Q: The target is the immunity protein Imm1 from Emticicia, possibly just one domain of it: MQVKSLIVDIETENSIFYEKIENPTLQDVLQSVDRLNGKDITMLNLLCKEENHLLCVGGGKEDYILFITFDNENFDSLCDESKSSSKEKELIIGGQLGEYPENLCNSKPEVIKAITYFFETGKPNPALSWIKE

The starting binder is a nanobody, numbered sequentially along its chain: QVQLVESGGGLVQAGGSLRLSCAASGLKSPPIAAGWFRQAPGKEREFVAAIMTPFFTYYADSVKGRFTISRDNSKNTQYLQMNSLKPEDTAVYYCAADQGPFSLFKDDADYWGQGTQVTVSS

The predicted pose of the binder on its target:
């Protein structure tokens, strides 16, 4: 309802190909999360009706970065409070190797909770932990 | 009316450096994605670099390690630092911005600048 587009980035040798689903179902979204592998499929986005209102998931396999924005200025980043904010992990997101705080590298089950709530409401899941950036 | 204006282009010897700037006006909020493309004479416009807030930067293989994209949201300005320039980097460089996260890689951004010439002599 809130989500109008699902976009999955697929990296090839020389470019990124985009798979887009308009008016996705929750099942479409969850299947796309399953496709994130931390190598050549490393980013997906849920775009809402309102401009600049979106959820982005990066990474895959063991570690996922997830953020929500309403304005492209303020971001709610999903956080695992049990992990270090000062240690970093290497992840490939959007075809680029980067270093990310461990406490922003979330498990798949937590990502599914966050993305399901966002799909239904367009908002950060209040039962989860978020860092504002 | 959104406008993107590039500056900082010019003539430089191989091995030299240039810093391109792209100032944006007319946006309600910073774009989620911002980037640079280039077009050499007789060639198609090609992707150079992009930055997607808050964390993600992307580079064409031909420029990795030599070019760095960044931005300063307080100035609504993005930058491309170009080091170790080669004659094959000679092109018109275009900045681009997108309110969605993806179009820059397909040469299909919401907004484009007019371009700034970069010429690298041997």
């Amino acid at each position: 309802m809130q989500v109008k587009s699902l976009i999955v980035d697929i990296e090839t040798e020389n470019s990124i190909f985009y798979e887009k689903i308009e008016n996705p179902t929750l099942q479409d979204v969850l299947q796309s999360v399953d496709r994130l592998n931390g190598k050549d499929i490393t980013m997906l986005n849920l775009l809402c009706k309102e401009e600049n209102h979106l959820l982005c998931v990066g990474g895959g396999k063991e570690d996922y970065i997830l953020f929500i924005t309403f304005d492209n200025e303020n971001f709610d980043s999903l956080c695992d409070e049990s992990k270090s904010s000062s240690k970093e992990k290497e992840l490939i997101i959007g075809g680029q190797l980067g270093e990310y705080p461990e406490n922003l590298c979330n498990s798949k089950p937590e990502v599914i909770k966050a993305i399901t709530y966002f799909f239904e409401t367009g908002k950060p899941n209040p039962a989860l932990s978020w860092i504002k950036e | 009316q959104v406008q993107l204006v590039e500056s900082g282009g010019g003539l430089v010897q191989a091995g030299g450096s240039l810093r391109l700037s792209c100032a944006a006006s007319g946006l309600k909020s910073p774009p989620i994605a911002a980037g640079w493309f280039r077009q050499a004479p007789g060639k198609e416009r090609e992707f150079v670099a992009a930055i997607m807030t808050p964390f993600f930067t992307y580079y064409a293989d031909s420029v990795k390690g030599r070019f760095t994209i960044s931005r300063d949201n307080s100035k609504n300005t993005q930058y491309l630092q170009m080091n170790s320039l080669k004659p094959e980097d000679t092109a018109v460089y275009y900045c681009a911005a997108d309110q969605g996260p993806f179009s820059l890689f397909k040469d299909d951004a919401d907004y484009w600048g007019q371009g700034t010439q970069v010429t690298v002599s041997s």

How does it sit?

A: All structures and binding outcomes here are computed, not measured. The binder's CDR1 meets target Asn52, Leu54, Phe67, Asn72 and Glu73. CDR2 covers target Met43, Phe67, Phe75, Gln96, Tyr100 and Glu133, while CDR3 reaches target Ile7, Tyr18, Met43, Asn45 and Asn72. This design is our initial reference.

Q: In CDR2, Phe56 rests against target Tyr100, and Tyr59 grazes target Gln96. Does the F56Q, Y59I design retain less predicted affinity than the reference?

A: No, about the same. Gln56 lies against target Glu99, Ile59 has no lasting contact, and binder Phe55 picks up target Phe67, which may compensate.

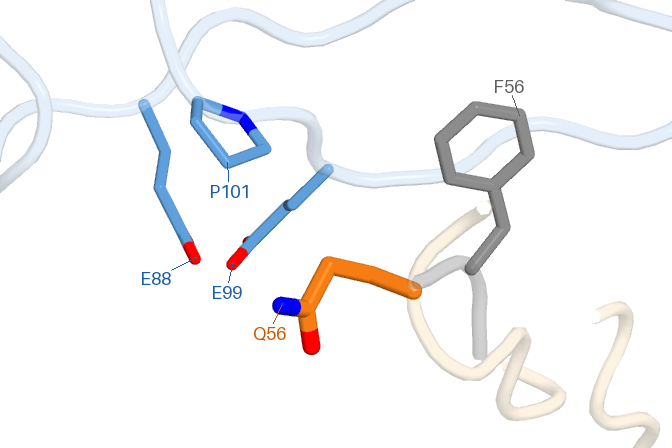
F56Q near target Glu88, Glu99 and Pro101, with the old side chain gray, the new one orange and target residues blue. Throughout, dashed lines are the polar contacts of just the one model drawn; only those that persist from model to model count as bonds in the text.

Q: Tyr58 leans on target Gln96, and CDR3's Lys106 on target Tyr18. Should I expect Y58N with K106T to leave binding intact, or change it?

A: Leave it intact, as modelled, though the binder shifts. Asn58 keeps target Gln96, adds Ile16 and hydrogen-bonds to the Gly94 backbone, while Thr106 still meets Tyr18. Binder Phe56 loses target Tyr100, so gains and losses may cancel.

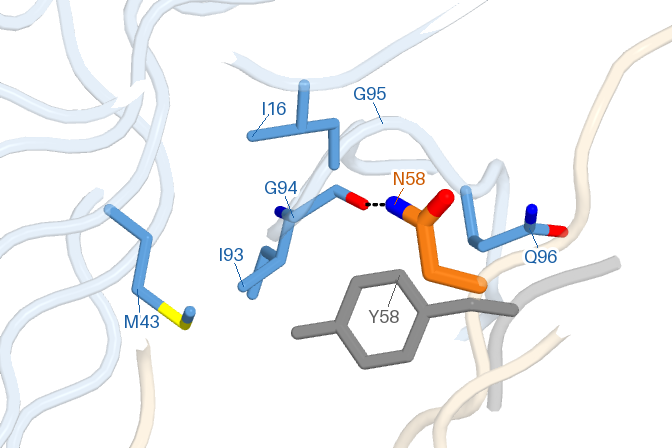
Y58N beside target Ile16, Gly94 and Gln96.

Q: In CDR3, Gln99 hydrogen-bonds to target Asn72, and Pro101 touches target Asn45. Is predicted binding lower or higher after Q99T and P101V?

A: Essentially the same. The pose is too uncertain to explain why.

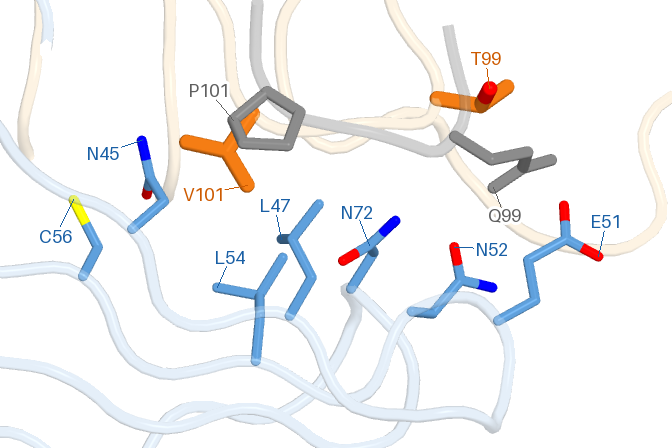
Q99T and P101V near target Asn45, Leu54 and Asn72.

Q: CDR1's Ile32 nestles against target Leu54, Phe67 and Asn72, and Lys106 touches target Tyr18. Is I32N with K106V a help, a hindrance, or neither?

A: A predicted hindrance, with no reliable pose. Polar asparagine plausibly suits that greasy patch poorly, but K106V could contribute.

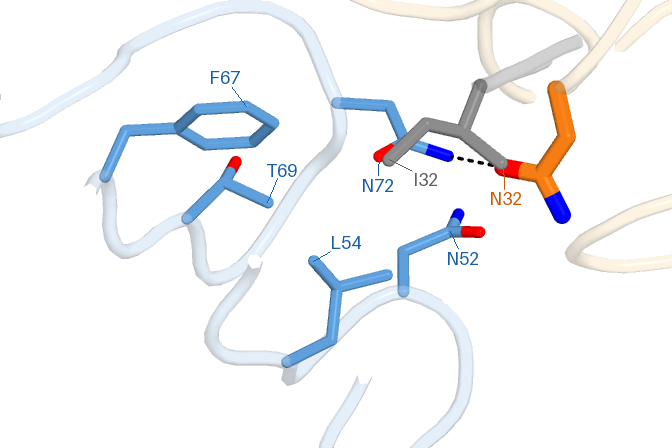
I32N by target Leu54, Phe67 and Asn72.

Q: CDR2's Pro54 sits on target Phe67 and Phe75, while CDR3's Phe105 has no stable partner. Does the P54I, F105Y design retain less predicted affinity?

A: No, roughly as much. Ile54 trades those rings for packing and a backbone hydrogen bond with target Glu133, and binder Thr53 picks up target Phe67, perhaps evening things out. Tyr105 only skims target Gly95 and Gln96.

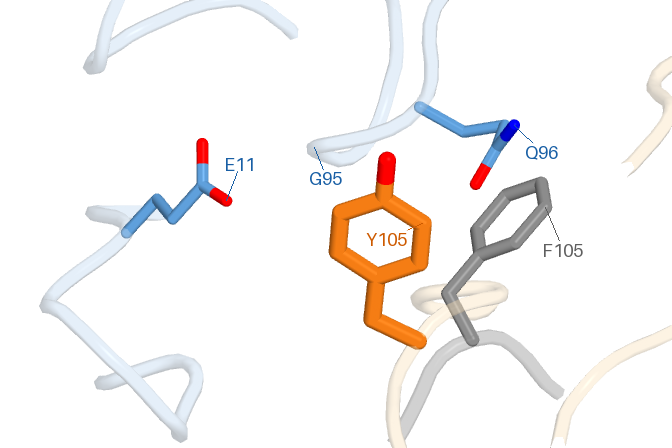
F105Y near target Glu11, Gly95 and Gln96.

Q: Phe56 touches target Tyr100, and Tyr58 target Gln96. Should I expect F56Y with Y58H to change binding?

A: No, it is predicted to stay intact. Both positions remain aromatic, but no dependable pose shows what they touch.

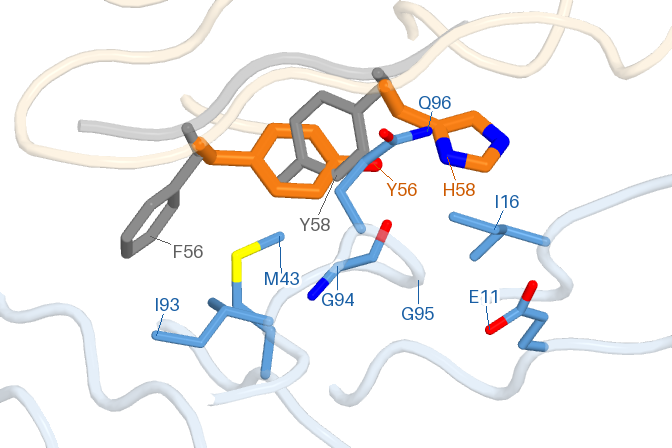
F56Y and Y58H near target Met43, Ile93 and Gln96.

Q: CDR2's Thr53 rests on target Phe75, and Phe105 lacks a steady contact. Is predicted binding lower or higher after T53G and F105N?

A: Much higher, and this design becomes the reference. Asn105 hydrogen-bonds to target Glu11 and lies against Ile16. Gly53 just brushes target Phe67 and Phe75, while binder Phe55 gains target Leu104. Glycine may let CDR2 settle closer, and asparagine finds a polar partner, but their shares cannot be separated.

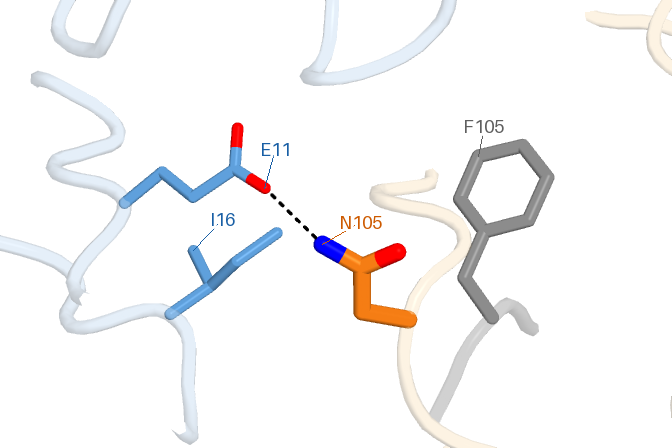
F105N beside target Glu11 and Ile16.

Q: In CDR3, Ser103 now hydrogen-bonds to target Asp9, and Asp108 to target Tyr18. What is your verdict on S103I with D108W?

A: A predicted help, so the reference now includes these too. Ile103 packs against target Ile16 and Gly94, and its backbone hydrogen-bonds to Tyr18. Trp108 finds no steady partner. Binder Ile32 and Pro101 gain target Leu54, and framework Asn73 bonds to the backbone of target Glu73. Added nonpolar packing may outweigh the lost bonds, though neither mutation appears alone.

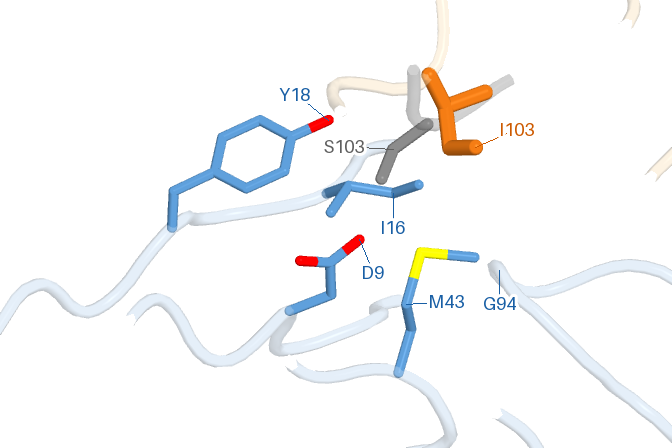
S103I among target Asp9, Ile16, Tyr18 and Gly94.

Q: Pro54 touches target Phe67, Phe75 and Glu133, and Phe55 spans target Ile65, Ser77, Tyr100, Leu104 and Glu133. Does the P54F, F55N design retain less predicted affinity?

A: Yes, far less, and no trustworthy pose emerges. Phe54 may crowd the site, or Asn55 may suit the largely nonpolar surface badly.

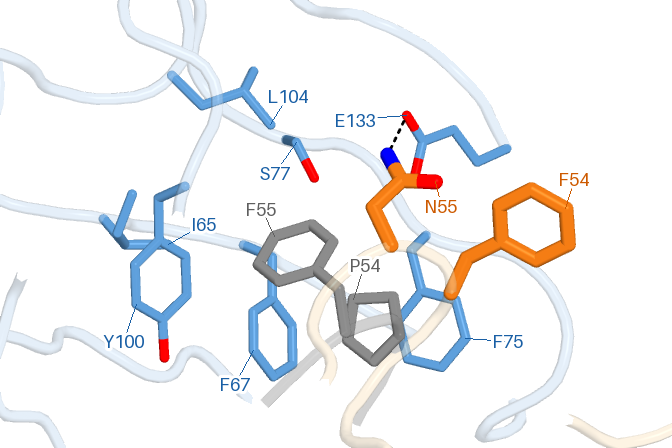
P54F and F55N near target Phe67, Phe75, Tyr100 and Leu104.

Q: CDR1's Pro30 lies on target Asn72 and Glu73, with a backbone hydrogen bond to the former. Gly53 skims target Phe67 and Phe75. Should I expect P30K with G53Y to change binding?

A: Yes, much for the worse in the prediction. Lys30 keeps the backbone bond and forms a salt bridge with target Glu73, and Tyr53 meets Phe75. However, binder Phe56, Tyr58 and Tyr59 lose contacts with target Met43, Gly94 and Gln96, respectively. A side chain at 53 may displace CDR2, or proline's rigidity may be missed.

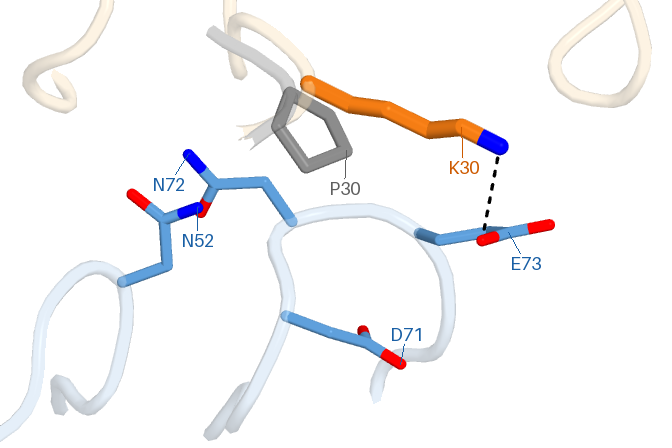
P30K beside target Asn72 and Glu73.

Q: Phe55 covers the patch around target Tyr100 and Leu104. Tyr58 hydrogen-bonds to target Ile93's backbone and rests on Gly94 and Gln96. Is predicted binding lower or higher after F55G and Y58S?

A: Neither. Gly55 loses its hold, and Ser58 merely grazes target Gln96 to Gly98. The binder repositions, though: its Phe56 takes over target Leu104, its Phe47 reaches target Gln96, and its Lys64 pairs with target Glu90. That may make up for the losses.

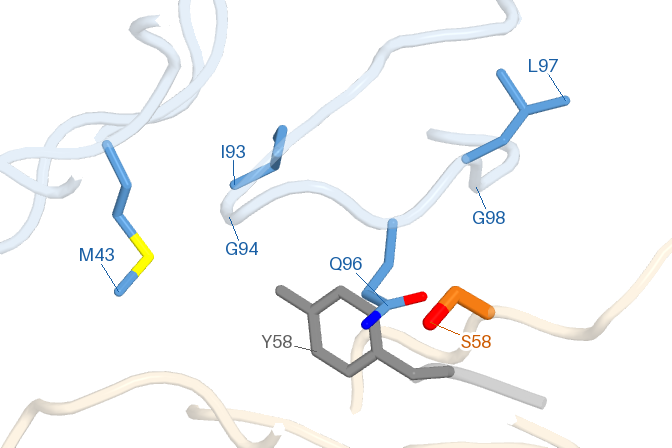
Y58S near target Gln96, Leu97 and Gly98.

Q: CDR1's Pro31 brushes target Asn72, and Pro54 contacts target Phe67, Phe75 and Glu133. Would P31L with P54E help or hinder?

A: Hinder greatly, as computed. Leu31 still only brushes target Asn72, while Glu54 puts a negative charge near target Glu133. Binder Ile32 loses target Phe67, and binder Phe55 loses target Ile65 and Tyr100. Repulsion is a plausible contributor.

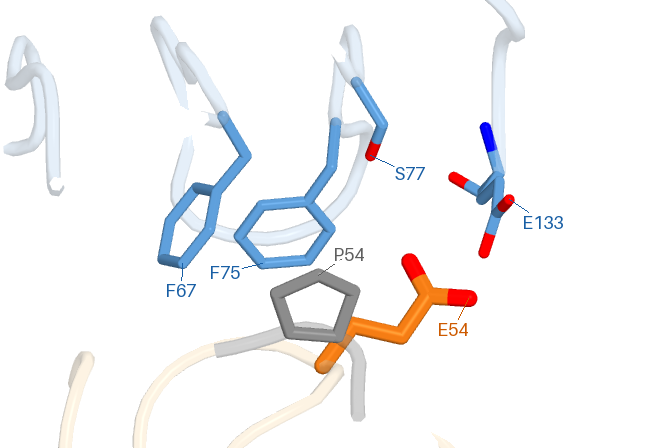
P54E beside target Phe75 and Glu133.

Q: Again, Pro30 lies on target Asn72 and Glu73, and Gly53 skims target Phe67 and Phe75. Does the P30W, G53S design retain less predicted affinity?

A: Yes, much less. Trp30 keeps only the backbone bond to target Asn72, Ser53 touches Phe75, and binder Phe55 loses target Tyr100. Even serine may be too large here, but Pro30 changes alongside Gly53 both times, so either could be responsible.

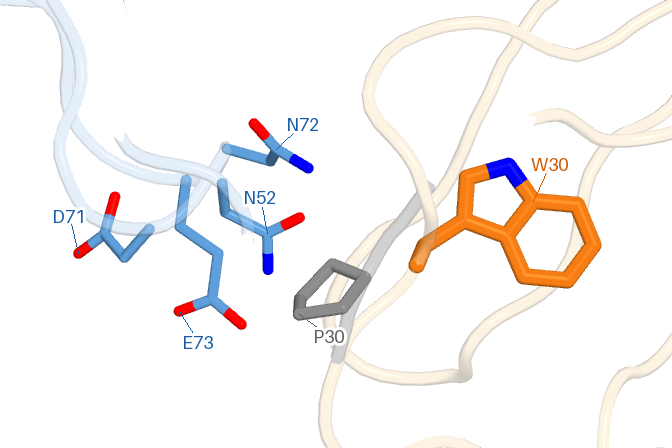
P30W near target Asn72 and Glu73.

Q: CDR2's Thr57 grazes target Gln96. Ile103 packs against target Ile16 and Gly94, with its backbone bonded to Tyr18. Should I expect T57I with I103N to leave binding intact?

A: No, predicted binding falls sharply. Ile57 has no lasting contact. Asn103 hydrogen-bonds to target Gly94's backbone but gives up Ile16 and Tyr18. Together with the earlier serine, this suggests a nonpolar preference at 103, although T57I may also matter.

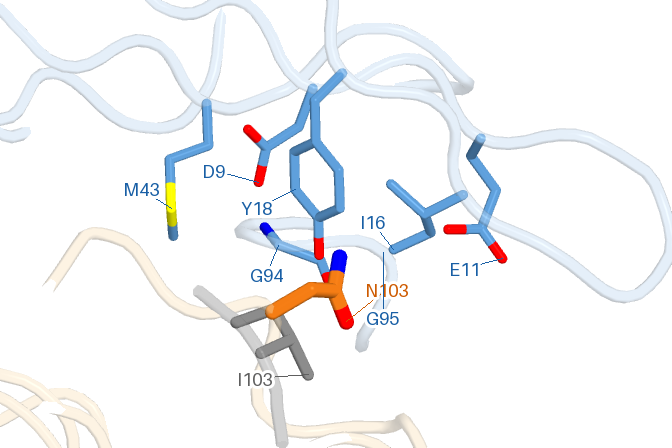
I103N among target Ile16, Tyr18 and Gly94.

Q: Pro31 and Thr57 lightly touch target Asn72 and Gln96, respectively. Is predicted binding lower or higher after P31K and T57F?

A: Lower. Lys31 forms a salt bridge with target Glu51, and Phe57 still only grazes Gln96. Binder Met52 loses target Met43, and binder Phe55 loses target Ser77. The original residues may help shape their loops.

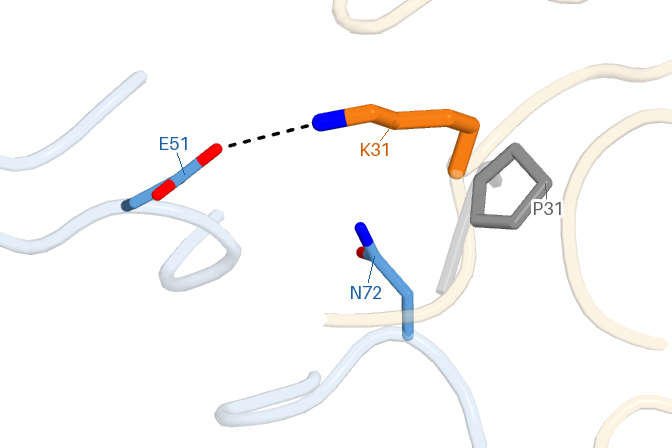
P31K near target Glu51 and Asn72.

Q: CDR1's Lys28 has no steady partner, while Tyr58 bonds to target Ile93's backbone and rests on Gly94 and Gln96. What is your verdict on K28D with Y58F?

A: Neither help nor hindrance in the prediction, so the reference stands. Asp28 also stays free. Phe58 keeps the packing without the hydrogen bond, suggesting the hydroxyl is dispensable.

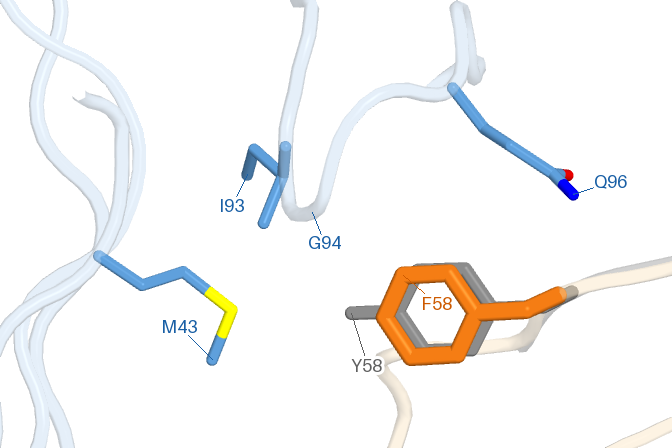
Y58F beside target Ile93, Gly94 and Gln96.

Q: With Lys28 unengaged and Pro54 against target Phe67, Phe75 and Glu133, does the K28T, P54R design retain less predicted affinity?

A: Yes, far less. Thr28 stays unengaged. Arg54 keeps target Phe75 and Glu133 but loses Phe67, and it bonds to the backbone of target Glu73 while binder Asn73 loses its bond there. Position 54 is the likelier cause: phenylalanine, glutamate and arginine all accompany large drops, whereas isoleucine is tolerated in the starting design, suggesting a need for something compact and nonpolar.

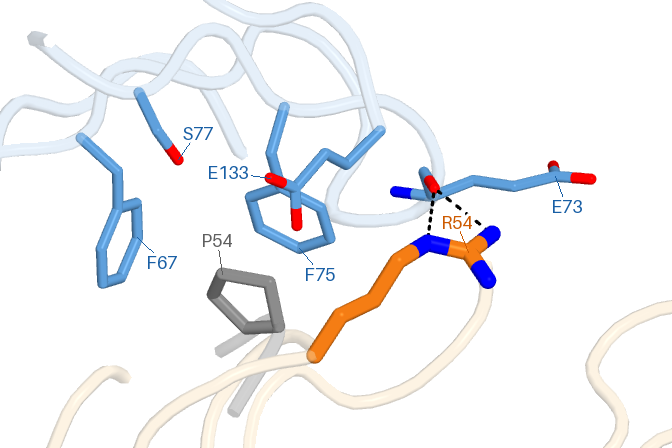
P54R near target Glu73, Phe75 and Glu133.

Q: Which design is best overall?

A: The one carrying T53G, S103I, F105N and D108W, predicted to bind far better than the start, with a moderately confident interface: QVQLVESGGGLVQAGGSLRLSCAASGLKSPPIAAGWFRQAPGKEREFVAAIMGPFFTYYADSVKGRFTISRDNSKNTQYLQMNSLKPEDTAVYYCAADQGPFILNKDWADYWGQGTQVTVSS

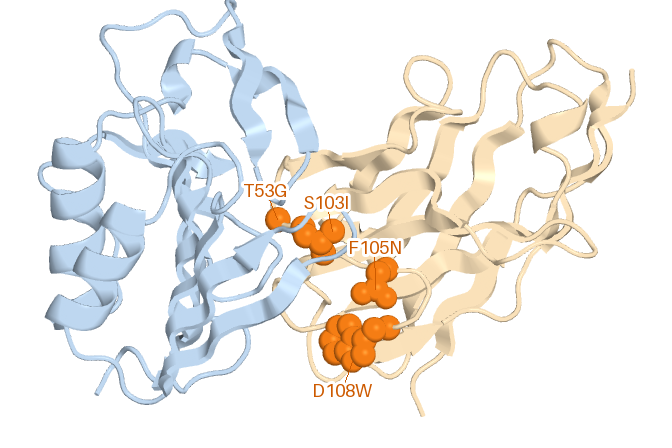
The final complex, with the target pale blue, the binder pale orange and the mutated side chains as orange spheres.

Q: What does this target want from a binder?

A: The predictions favor broad nonpolar coverage: binder Ile32 on target Leu54 and Phe67, a compact Pro54 on target Phe67 and Phe75, and Ile103 on target Ile16, beside binder Phe102 on target Ile7 and Tyr18. Binder Phe55 and Phe56 cover target Ile65 and Tyr100, though some replacements are tolerated, as they are at binder positions 28 and 58. The predictions also favor Gly53 with a polar Asn105, and keeping Pro30, Pro31 and Thr57.

They disfavor bulk or charge at 54, polar side chains at 32 and 103, and new CDR1 salt bridges that come with lost packing elsewhere. Because mutations come in pairs, each single-position preference remains an inference.